The target is the sulfurtransferase TusA from Rhodobacterales: MITKLDTKGLLCPLPVLKARKTLSKLAQGDILHVYATDPAAIVDMPHYCAESGHILLDIEEQSDGVTLYKIEKN

The starting binder is a nanobody (VHH): EVQLVESGGGLVQPGRSLTLSCAASGFTLSLYTAGWYRQAPGKQRELVAAIYGRIKYYADSVKGRFTISRDNAKNSIYLQMNSLRPEDTALYYCAAILNYGTYDIYWGQGTQVTVSS

This is the structural model for those sequences.
């Protein structure tokens, strides 16, 4: 199951806080796609995943300054 | 074996410049977020700059003075530090965020930067 979460335009700590809240509602193995524009997220998302035990599958640069973080609920 | 090795630290006068280097071995640094942290005496370690792909992040305290860069052929990142101030004095660490389930941040041993008259 893939869930999309839009955090474009939001600044630290909001993208990670919203990702954490969404992941708490997902089942193990579900995939969250987080869209963010905050450059701090290149540190915040991997760090959150490492601390929480969720799996960061990919960081994908997109157009218009948007970065997609693909996270598997673990 | 995974290693991060920093170099380029030293004692400099305020207003001068230094370039820090970090060479990675045992893994491909460009696949992960990499960056520079620093820890001053009595303070918590803080993020200074980070890089992933073309995306660069800087702490507010260093914006406009510090520049992070990467050379994929040398499996290395760099921190150009201009207009150094006494408050930049710290032990500077290279880090890579390796997220394979239980894996966390890999750290170098650090290189000392001292800015003093």
């Amino acid at each position: 199951m893939i869930t999309k979460l839009d955090t474009k335009g939001l600044l630290c700590p909001l993208p990670v806080l919203k990702a954490r809240k969404t992941l708490s509602k997902l089942a193990q193995g579900d995939i969250l796609h987080v869209y963010a524009t905050d450059p701090a997220a290149i540190v915040d998302m991997p760090h959150y995943c490492a601390e929480s035990g969720h799996i960061l599958l990919d960081i994908e640069e997109q157009s218009d300054g948007v970065t997609l973080y693909k996270i598997e609920k673990n | 074996e995974v290693q991060l090795v920093e170099s380029g630290g030293g004692l400099v006068q305020p207003g001068r410049s230094l370039t820090l280097s970090c060479a990675a071995s045992g893994f491909t640094l460009s696949l992960y977020t990499a960056g520079w942290y620093r820890q001053a005496p009595g303070k918590q370690r803080e993020l200074v700059a980070a890089i992933y792909g073309r995306i660069k992040y800087y702490a507010d305290s260093v914006k406009g003075r510090f520049t992070i860069s990467r050379d994929n052929a040398k499996n290395s990142i760099y921190l150009q530090m201009n207009s150094l101030r006494p408050e930049d004095t710290a032990l500077y660490y290279c880090a890579a965020i390796l997220n394979y389930g239980t894996y966390d941040i890999y750290w170098g041993q650090g290189t000392q930067v001292t800015v003093s008259s």

The site combines a largely nonpolar helical face of the target, including Pro39, Ala40, Ile42, Val43, Pro46 and His47, with strand residues such as Leu56, Ile59, Glu61 and Thr67. All structures and binding outcomes here are computational estimates, and none has been measured.

Each step makes replacements in the template, the best binder so far. Residues are numbered sequentially along each chain, not by an antibody scheme.

## Step 1: positions 33 and 56

What do p.Thr33Tyr and p.Lys56Asn do? Thr33, in CDR1, hydrogen-bonds to the backbone of target Ile42 and rests against Ile42 and Val43, while Lys56, in CDR2, grazes target Pro39.

The calculation strongly disfavors the pair, and the variant cannot be placed reliably on the target. Tyrosine may be too large to sit so near the helix, though the two effects are not separated.

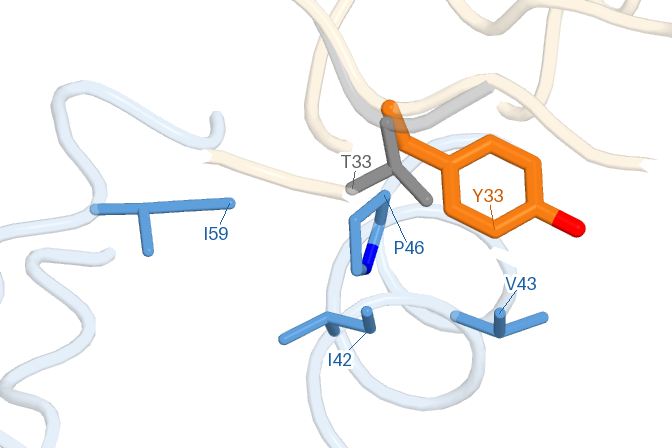
Binder p.Thr33Tyr is overlaid on the template's pose, with the old side chain gray, the new one orange, and target Ile42, Val43, Pro46 and Ile59 blue. These views use one predicted model apiece and draw its polar contacts as dashes; a bond that most other predictions lack is treated as absent in the text.

## Step 2: positions 54 and 98

How do p.Arg54Thr and p.Leu98Asn fare? Arg54, in CDR2, forms a salt bridge and a backbone hydrogen bond with target Glu61. Leu98, in CDR3, has no consistent partner.

Predicted binding is improved, and both replacements enter the template. Thr54 keeps the backbone bond and trades the salt bridge for a hydrogen bond, while binder Tyr103 gains contact with target Pro46 and His47. A short hydroxyl side chain may hold the glutamate with less loss of freedom than arginine, but Asn98, still without a steady contact, could contribute indirectly.

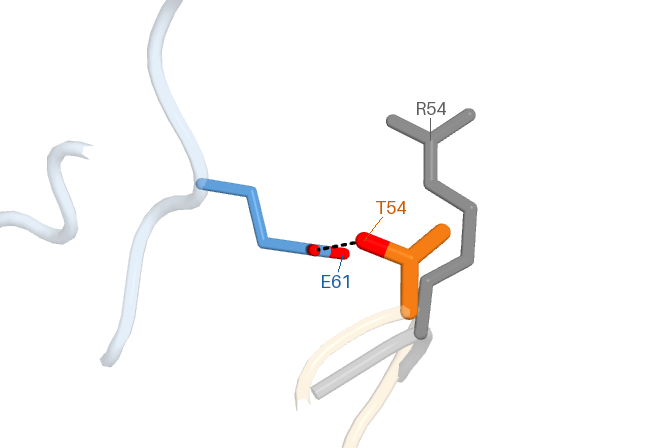
Binder p.Arg54Thr is shown beside target Glu61.

## Step 3: positions 55 and 99

What follows from p.Ile55Met with p.Asn99Asp? Ile55, in CDR2, nestles among target Pro39, Ile42, Glu61 and Thr67, and Asn99, in CDR3, lies against target Ile59.

The variant ranks far lower, with no dependable binding geometry. Unbranched methionine may fit poorly in isoleucine's place, or aspartate may bring an unwelcome charge to a nonpolar contact.

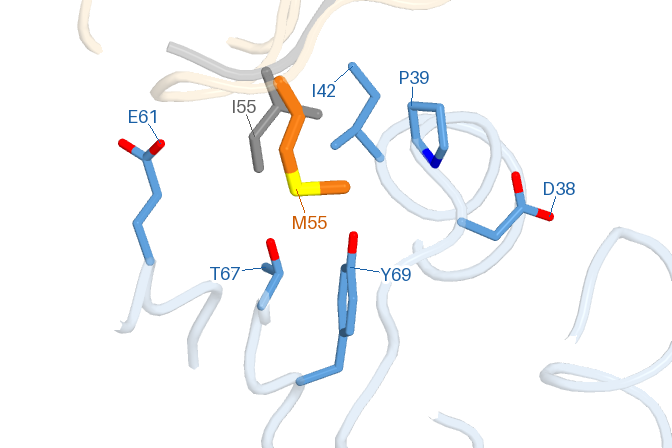
Binder p.Ile55Met is overlaid on the template's pose near target Pro39, Ile42, Glu61 and Thr67.

## Step 4: positions 33 and 99

What if p.Thr33Tyr comes with p.Asn99Tyr? In this template, Thr33 touches target Ile42 and bonds to its backbone, and Asn99 meets target Ile59.

Predicted binding is greatly reduced, and no convincing complex emerges. Both Tyr33 variants fare alike, which suggests crowding or a lost hydrogen bond, although neither tests it alone.

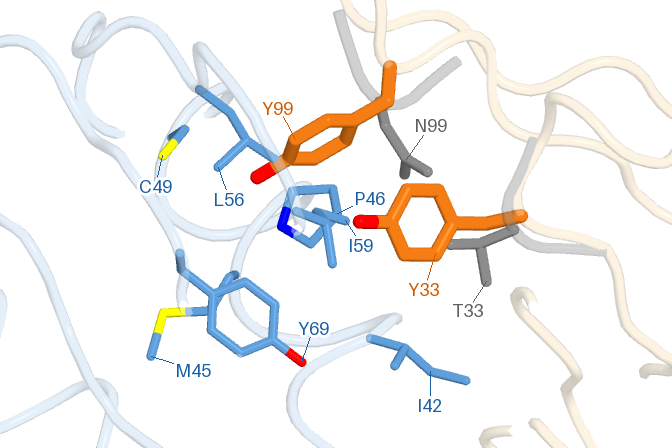
Binder p.Asn99Tyr and p.Thr33Tyr are overlaid on the template's pose near target Ile42, Pro46, Leu56 and Ile59.

## Step 5: positions 54 and 56

How does the template respond to p.Thr54Met and p.Lys56Gln? Thr54 bonds to target Glu61 through both backbone and side chain, whereas Lys56 only brushes target Pro39.

The pair is expected to hurt. Met54 retains just the backbone bond, Gln56 remains marginal, and binder Tyr103 loses target Pro46. The missing hydroxyl is a plausible cause, since methionine's side chain cannot donate a comparable hydrogen bond.

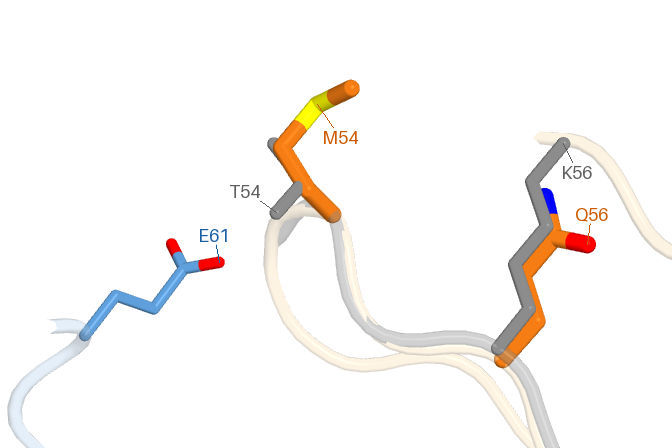
Binder p.Thr54Met and p.Lys56Gln appear with target Glu61.

## Step 6: position 52

What is the effect of p.Tyr52Phe, which removes a hydroxyl from a CDR2 ring lying against target Ile42 and Ile59?

Predicted binding is essentially unchanged, and the template keeps tyrosine. Phe52 reaches both isoleucines, so the ring probably supplies what matters here.

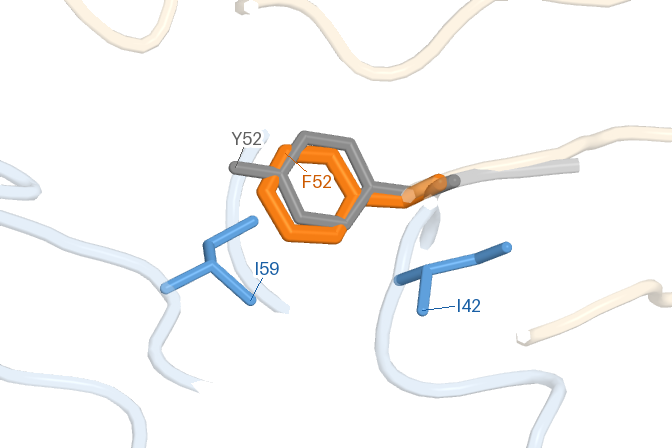
Binder p.Tyr52Phe is shown with target Ile42 and Ile59.

## Step 7: positions 51 and 57

Where do p.Ile51Gly and p.Tyr57Asn leave the design? Both are in CDR2, where Ile51 skims target Ile42 and Tyr57 covers target Pro39 and Ala40.

It ranks far lower, and its placement becomes uncertain. Glycine may loosen the support for CDR2, and polar asparagine may be a poor cover for the target's proline.

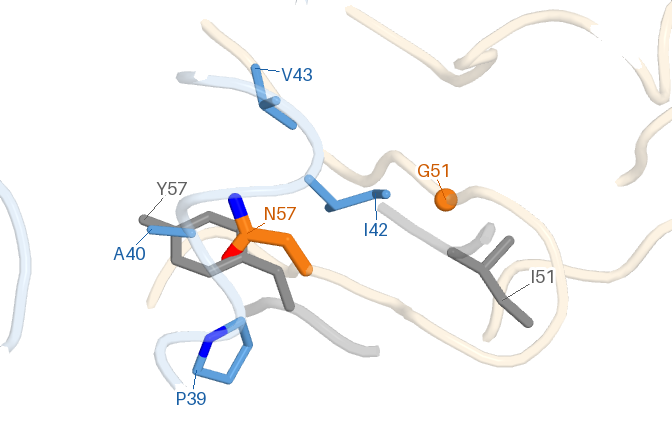
Binder p.Tyr57Asn and p.Ile51Gly appear with target Pro39, Ala40, Ile42 and Val43.

## Step 8: positions 57 and 103

What happens with p.Tyr57Arg and p.Tyr103Asp? Tyr57 rests on target Pro39 and Ala40, and Tyr103, in CDR3, on target Pro46, His47 and Ala50.

This combination is strongly disfavored by the calculation, which finds no reliable bound arrangement. Each replacement puts a charge against a mostly nonpolar surface, where shedding water is likely to be costly.

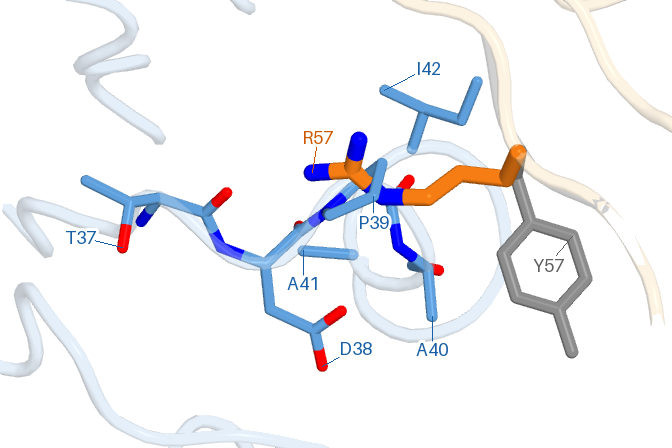
Binder p.Tyr57Arg is overlaid on the template's pose near target Asp38, Pro39, Ala40 and Ile42.

## Step 9: positions 52 and 103

How do p.Tyr52Asn and p.Tyr103Ser compare with the template? Tyr52 spans target Ile42 and Ile59, while Tyr103 meets target Pro46, His47 and Ala50.

Predicted binding is reduced. Asn52 keeps only target Ile42, and Ser103 only target Ala50. The smaller side chains probably bury less nonpolar surface, though the loss cannot be assigned to either one.

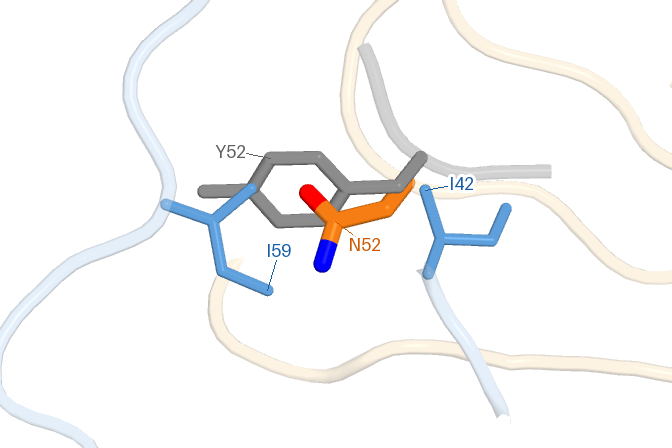
Binder p.Tyr52Asn is shown with target Ile42 and Ile59.

## Step 10: positions 53 and 55

What comes of p.Gly53Glu with p.Ile55Pro? Gly53, in CDR2, makes glancing contact with target Glu61, and Ile55 sits among target Pro39, Ile42, Glu61 and Thr67.

Together they are expected to hurt greatly, and the complex is poorly defined. The new glutamate could repel target Glu61, while proline could distort the loop and give up isoleucine's packing.

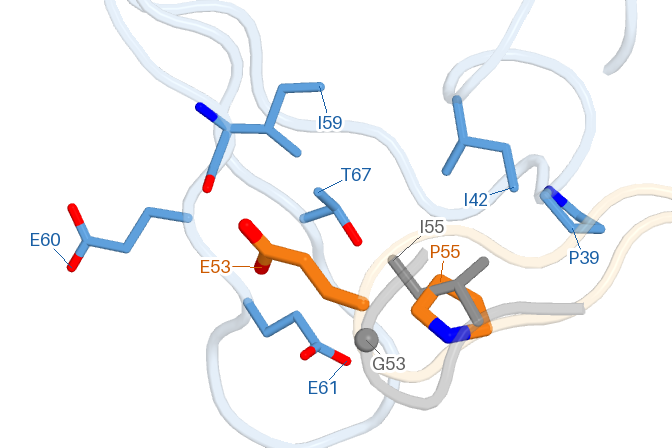
Binder p.Ile55Pro and p.Gly53Glu are overlaid on the template's pose near target Pro39, Ile42, Glu61 and Thr67.

## Step 11: position 55

What does p.Ile55Phe do alone, where isoleucine contacts target Pro39, Ile42, Glu61 and Thr67?

Predicted binding is sharply reduced, with no trustworthy placement. Being hydrophobic is apparently not enough here. Taken with the methionine and proline variants, this suggests a space suited to isoleucine's size and branching.

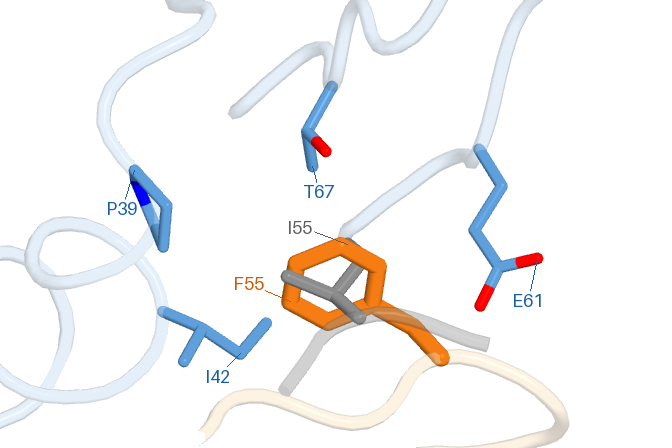
Binder p.Ile55Phe appears with target Pro39, Ile42, Glu61 and Thr67.

## Step 12: positions 30 and 99

How does p.Ser30Gly fare alongside p.Asn99Asp? Ser30, in CDR1, has no regular contact with the target, and Asn99 leans on target Ile59.

The variant ranks far lower and settles into no clear binding mode. Aspartate, shared with step 3, may be unwelcome near a target strand carrying Asp58 and Glu60, but glycine could also unsettle CDR1.

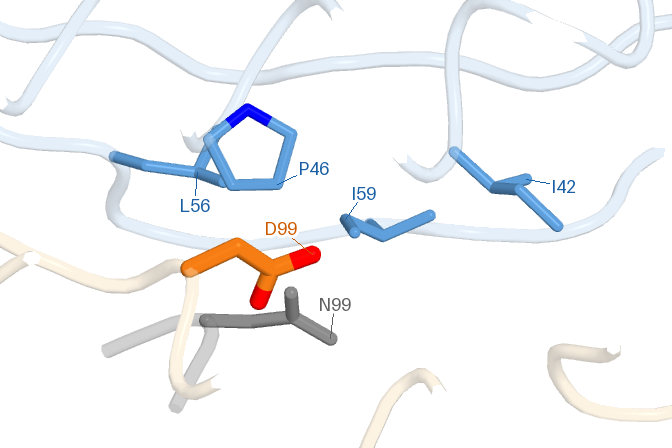
Binder p.Asn99Asp is overlaid on the template's pose near target Ile42, Pro46, Leu56 and Ile59.

## Step 13: positions 52 and 103

What results from p.Tyr52Arg and p.Tyr103Asp? The first ring contacts target Ile42 and Ile59, and the second target Pro46, His47 and Ala50.

The calculation heavily disfavors the pair and yields no credible complex. The drop exceeds that for neutral replacements in step 9, hinting that charge adds a penalty beyond losing the rings.

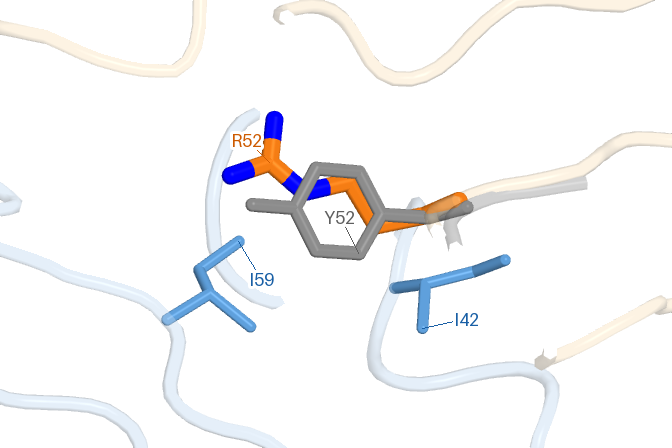
Binder p.Tyr52Arg is shown with target Ile42 and Ile59.

## Step 14: position 97

What changes with p.Ile97Leu, which moves the branch point of a CDR3 side chain touching target Val43?

The replacement is expected to help and joins the template. Leu97 reaches target Pro46 and His47 as well as Val43, and binder framework residue Tyr37 gains a hydrogen bond to His47. Binder Tyr103 shifts from target Pro46, His47 and Ala50 to target Gly53 and Ile55. Branching farther from the backbone seems to let leucine cover more of the helix.

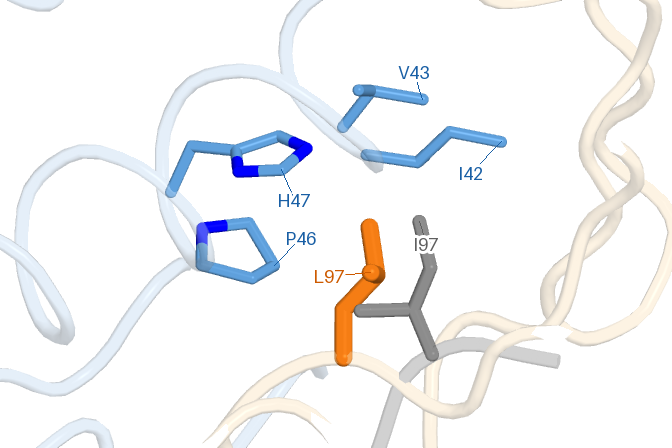
Binder p.Ile97Leu appears with target Ile42, Val43, Pro46 and His47.

## Step 15: position 99

How does the new template take p.Asn99Pro? Asn99 now makes only light contact with target Leu56, Leu57 and Asp58.

Predicted binding is greatly reduced, and the binder's position is unresolved. Proline restricts the backbone, which may conflict with how this particular template presents CDR3.

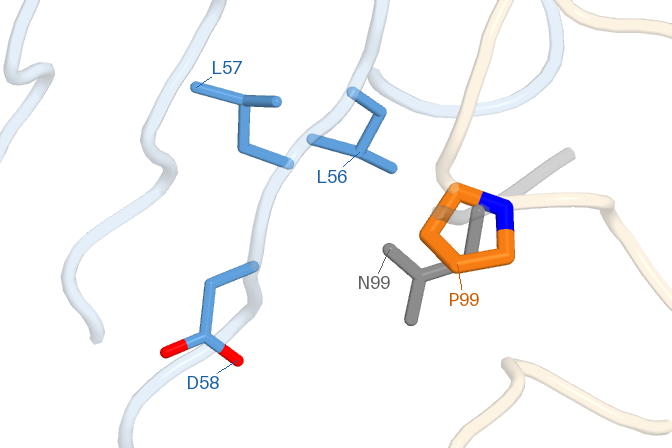
Binder p.Asn99Pro is overlaid on the template's pose near target Leu56, Leu57 and Asp58.

## Step 16: position 57

What does p.Tyr57Val do, given that the ring lies over target Pro39 and Ala40?

The variant ranks about level, so the template stays as it is. Val57 keeps target Pro39 and exchanges Ala40 for Ile42, and the new nonpolar contact may offset the lost one.

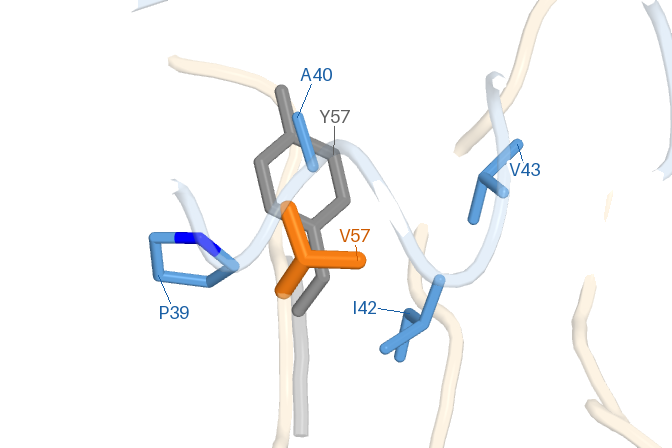
Binder p.Tyr57Val is shown with target Pro39, Ala40, Ile42 and Val43.

## Step 17: positions 57 and 99

What happens when p.Tyr57Val and p.Asn99Pro are combined? Tyr57 contacts target Pro39 and Ala40, and Asn99 skirts target Leu56, Leu57 and Asp58.

The calculation favors the pair, and both replacements are carried forward. Val57 meets target Pro39 and Ile42, while Pro99 settles against target Leu56. Neither is predicted to help alone, so the gain belongs to the combination. Perhaps the smaller valine lets the binder sit in a way that accommodates a stiffer CDR3, though the contacts do not establish this.

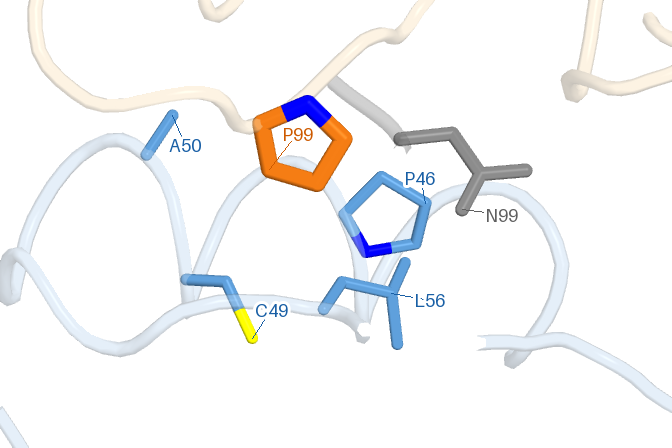
Binder p.Asn99Pro is shown near target Pro46, Cys49, Ala50 and Leu56, with the earlier binder overlaid on the variant's pose.

## Step 18: positions 57 and 104

How do p.Val57Tyr and p.Asp104Phe affect the design? Val57 touches target Pro39 and Ile42, and Asp104, in CDR3, has no lasting contact.

The variant ranks lower. Tyr57 returns to target Pro39 and Ala40, and Phe104 finds no steady partner. This fits a preference for valine when Pro99 is present, although Phe104 may also influence the result.

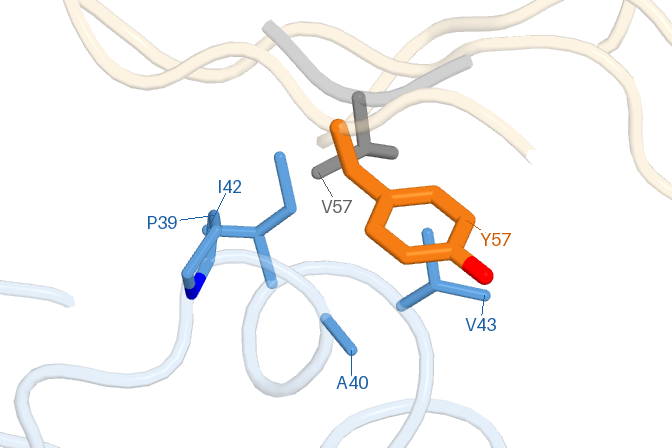
Binder p.Val57Tyr appears with target Pro39, Ala40, Ile42 and Val43.

## Step 19: positions 97 and 104

What follows from p.Leu97His and p.Asp104Ser? Leu97 lies across target Val43, Pro46 and His47, while Asp104 has no consistent partner.

Predicted binding is much reduced, and the template is retained. His97 reaches only target Val43, and Ser104 makes no steady contact. Binder Ile105 loses target His47, although binder Tyr103 regains target Pro46. A flat, polar histidine probably matches this patch less well than leucine, but its effect is not isolated.

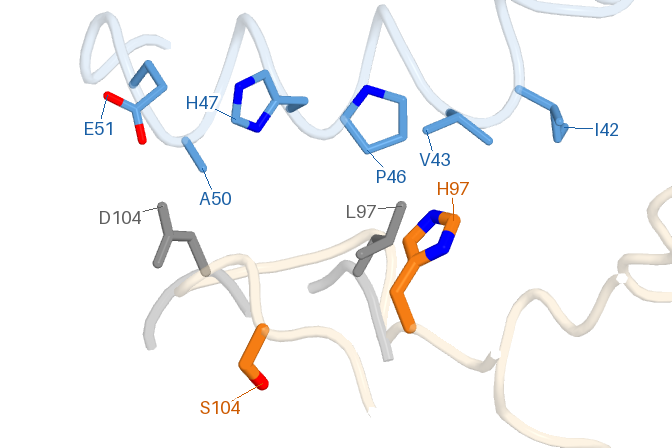
Binder p.Leu97His and p.Asp104Ser are shown with target Val43, Pro46, His47 and Ala50.

## The resulting design

The best design comes from step 17 and ranks far higher than the start, with a confidently predicted interface. It carries p.Arg54Thr, p.Tyr57Val, p.Ile97Leu, p.Leu98Asn and p.Asn99Pro.

Its sequence is: EVQLVESGGGLVQPGRSLTLSCAASGFTLSLYTAGWYRQAPGKQRELVAAIYGTIKVYADSVKGRFTISRDNAKNSIYLQMNSLRPEDTALYYCAALNPYGTYDIYWGQGTQVTVSS

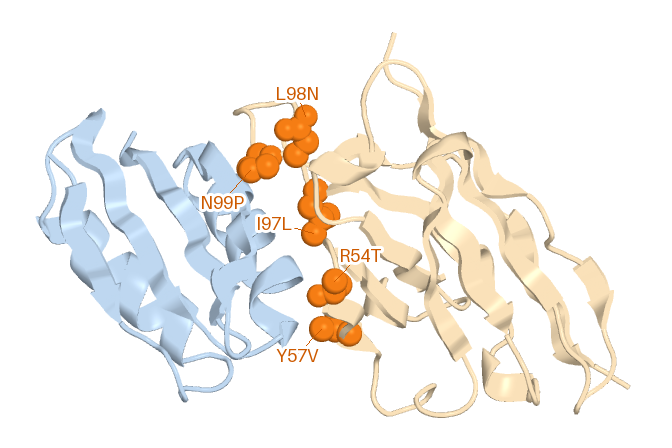
The whole complex shows the target in pale blue and the binder in pale orange, with side chains that differ from the start as orange spheres.

## What this target wants

The predictions favor closely fitting nonpolar side chains along the target's helix. Binder Ile55 and Val57 cover target Pro39 and Ile42, and binder Leu97 covers target Val43, Pro46 and His47, flanked by binder Leu47 and Ile105. An aromatic ring at binder position 52, tyrosine or phenylalanine, bridges target Ile42 and Ile59. Binder Pro99 adds contact with target Leu56, but is favored only alongside Val57.

Hydrogen bonds complete the modelled interface: binder Thr33 to the backbone of target Ile42, Tyr52 to the backbone of target Ile59, Thr54 to target Glu61, and Tyr37 to target His47. Small hydroxyl side chains appear to suit positions 33 and 54.

The clearest replacements to avoid are phenylalanine at binder position 55 and proline at 99 while Tyr57 remains. Less certainly, because they come only in pairs, the predictions also disfavor tyrosine at 33, methionine at 54, other shapes at 55, histidine at 97, aspartate at 99, and charged or small polar side chains at 52, 57 and 103.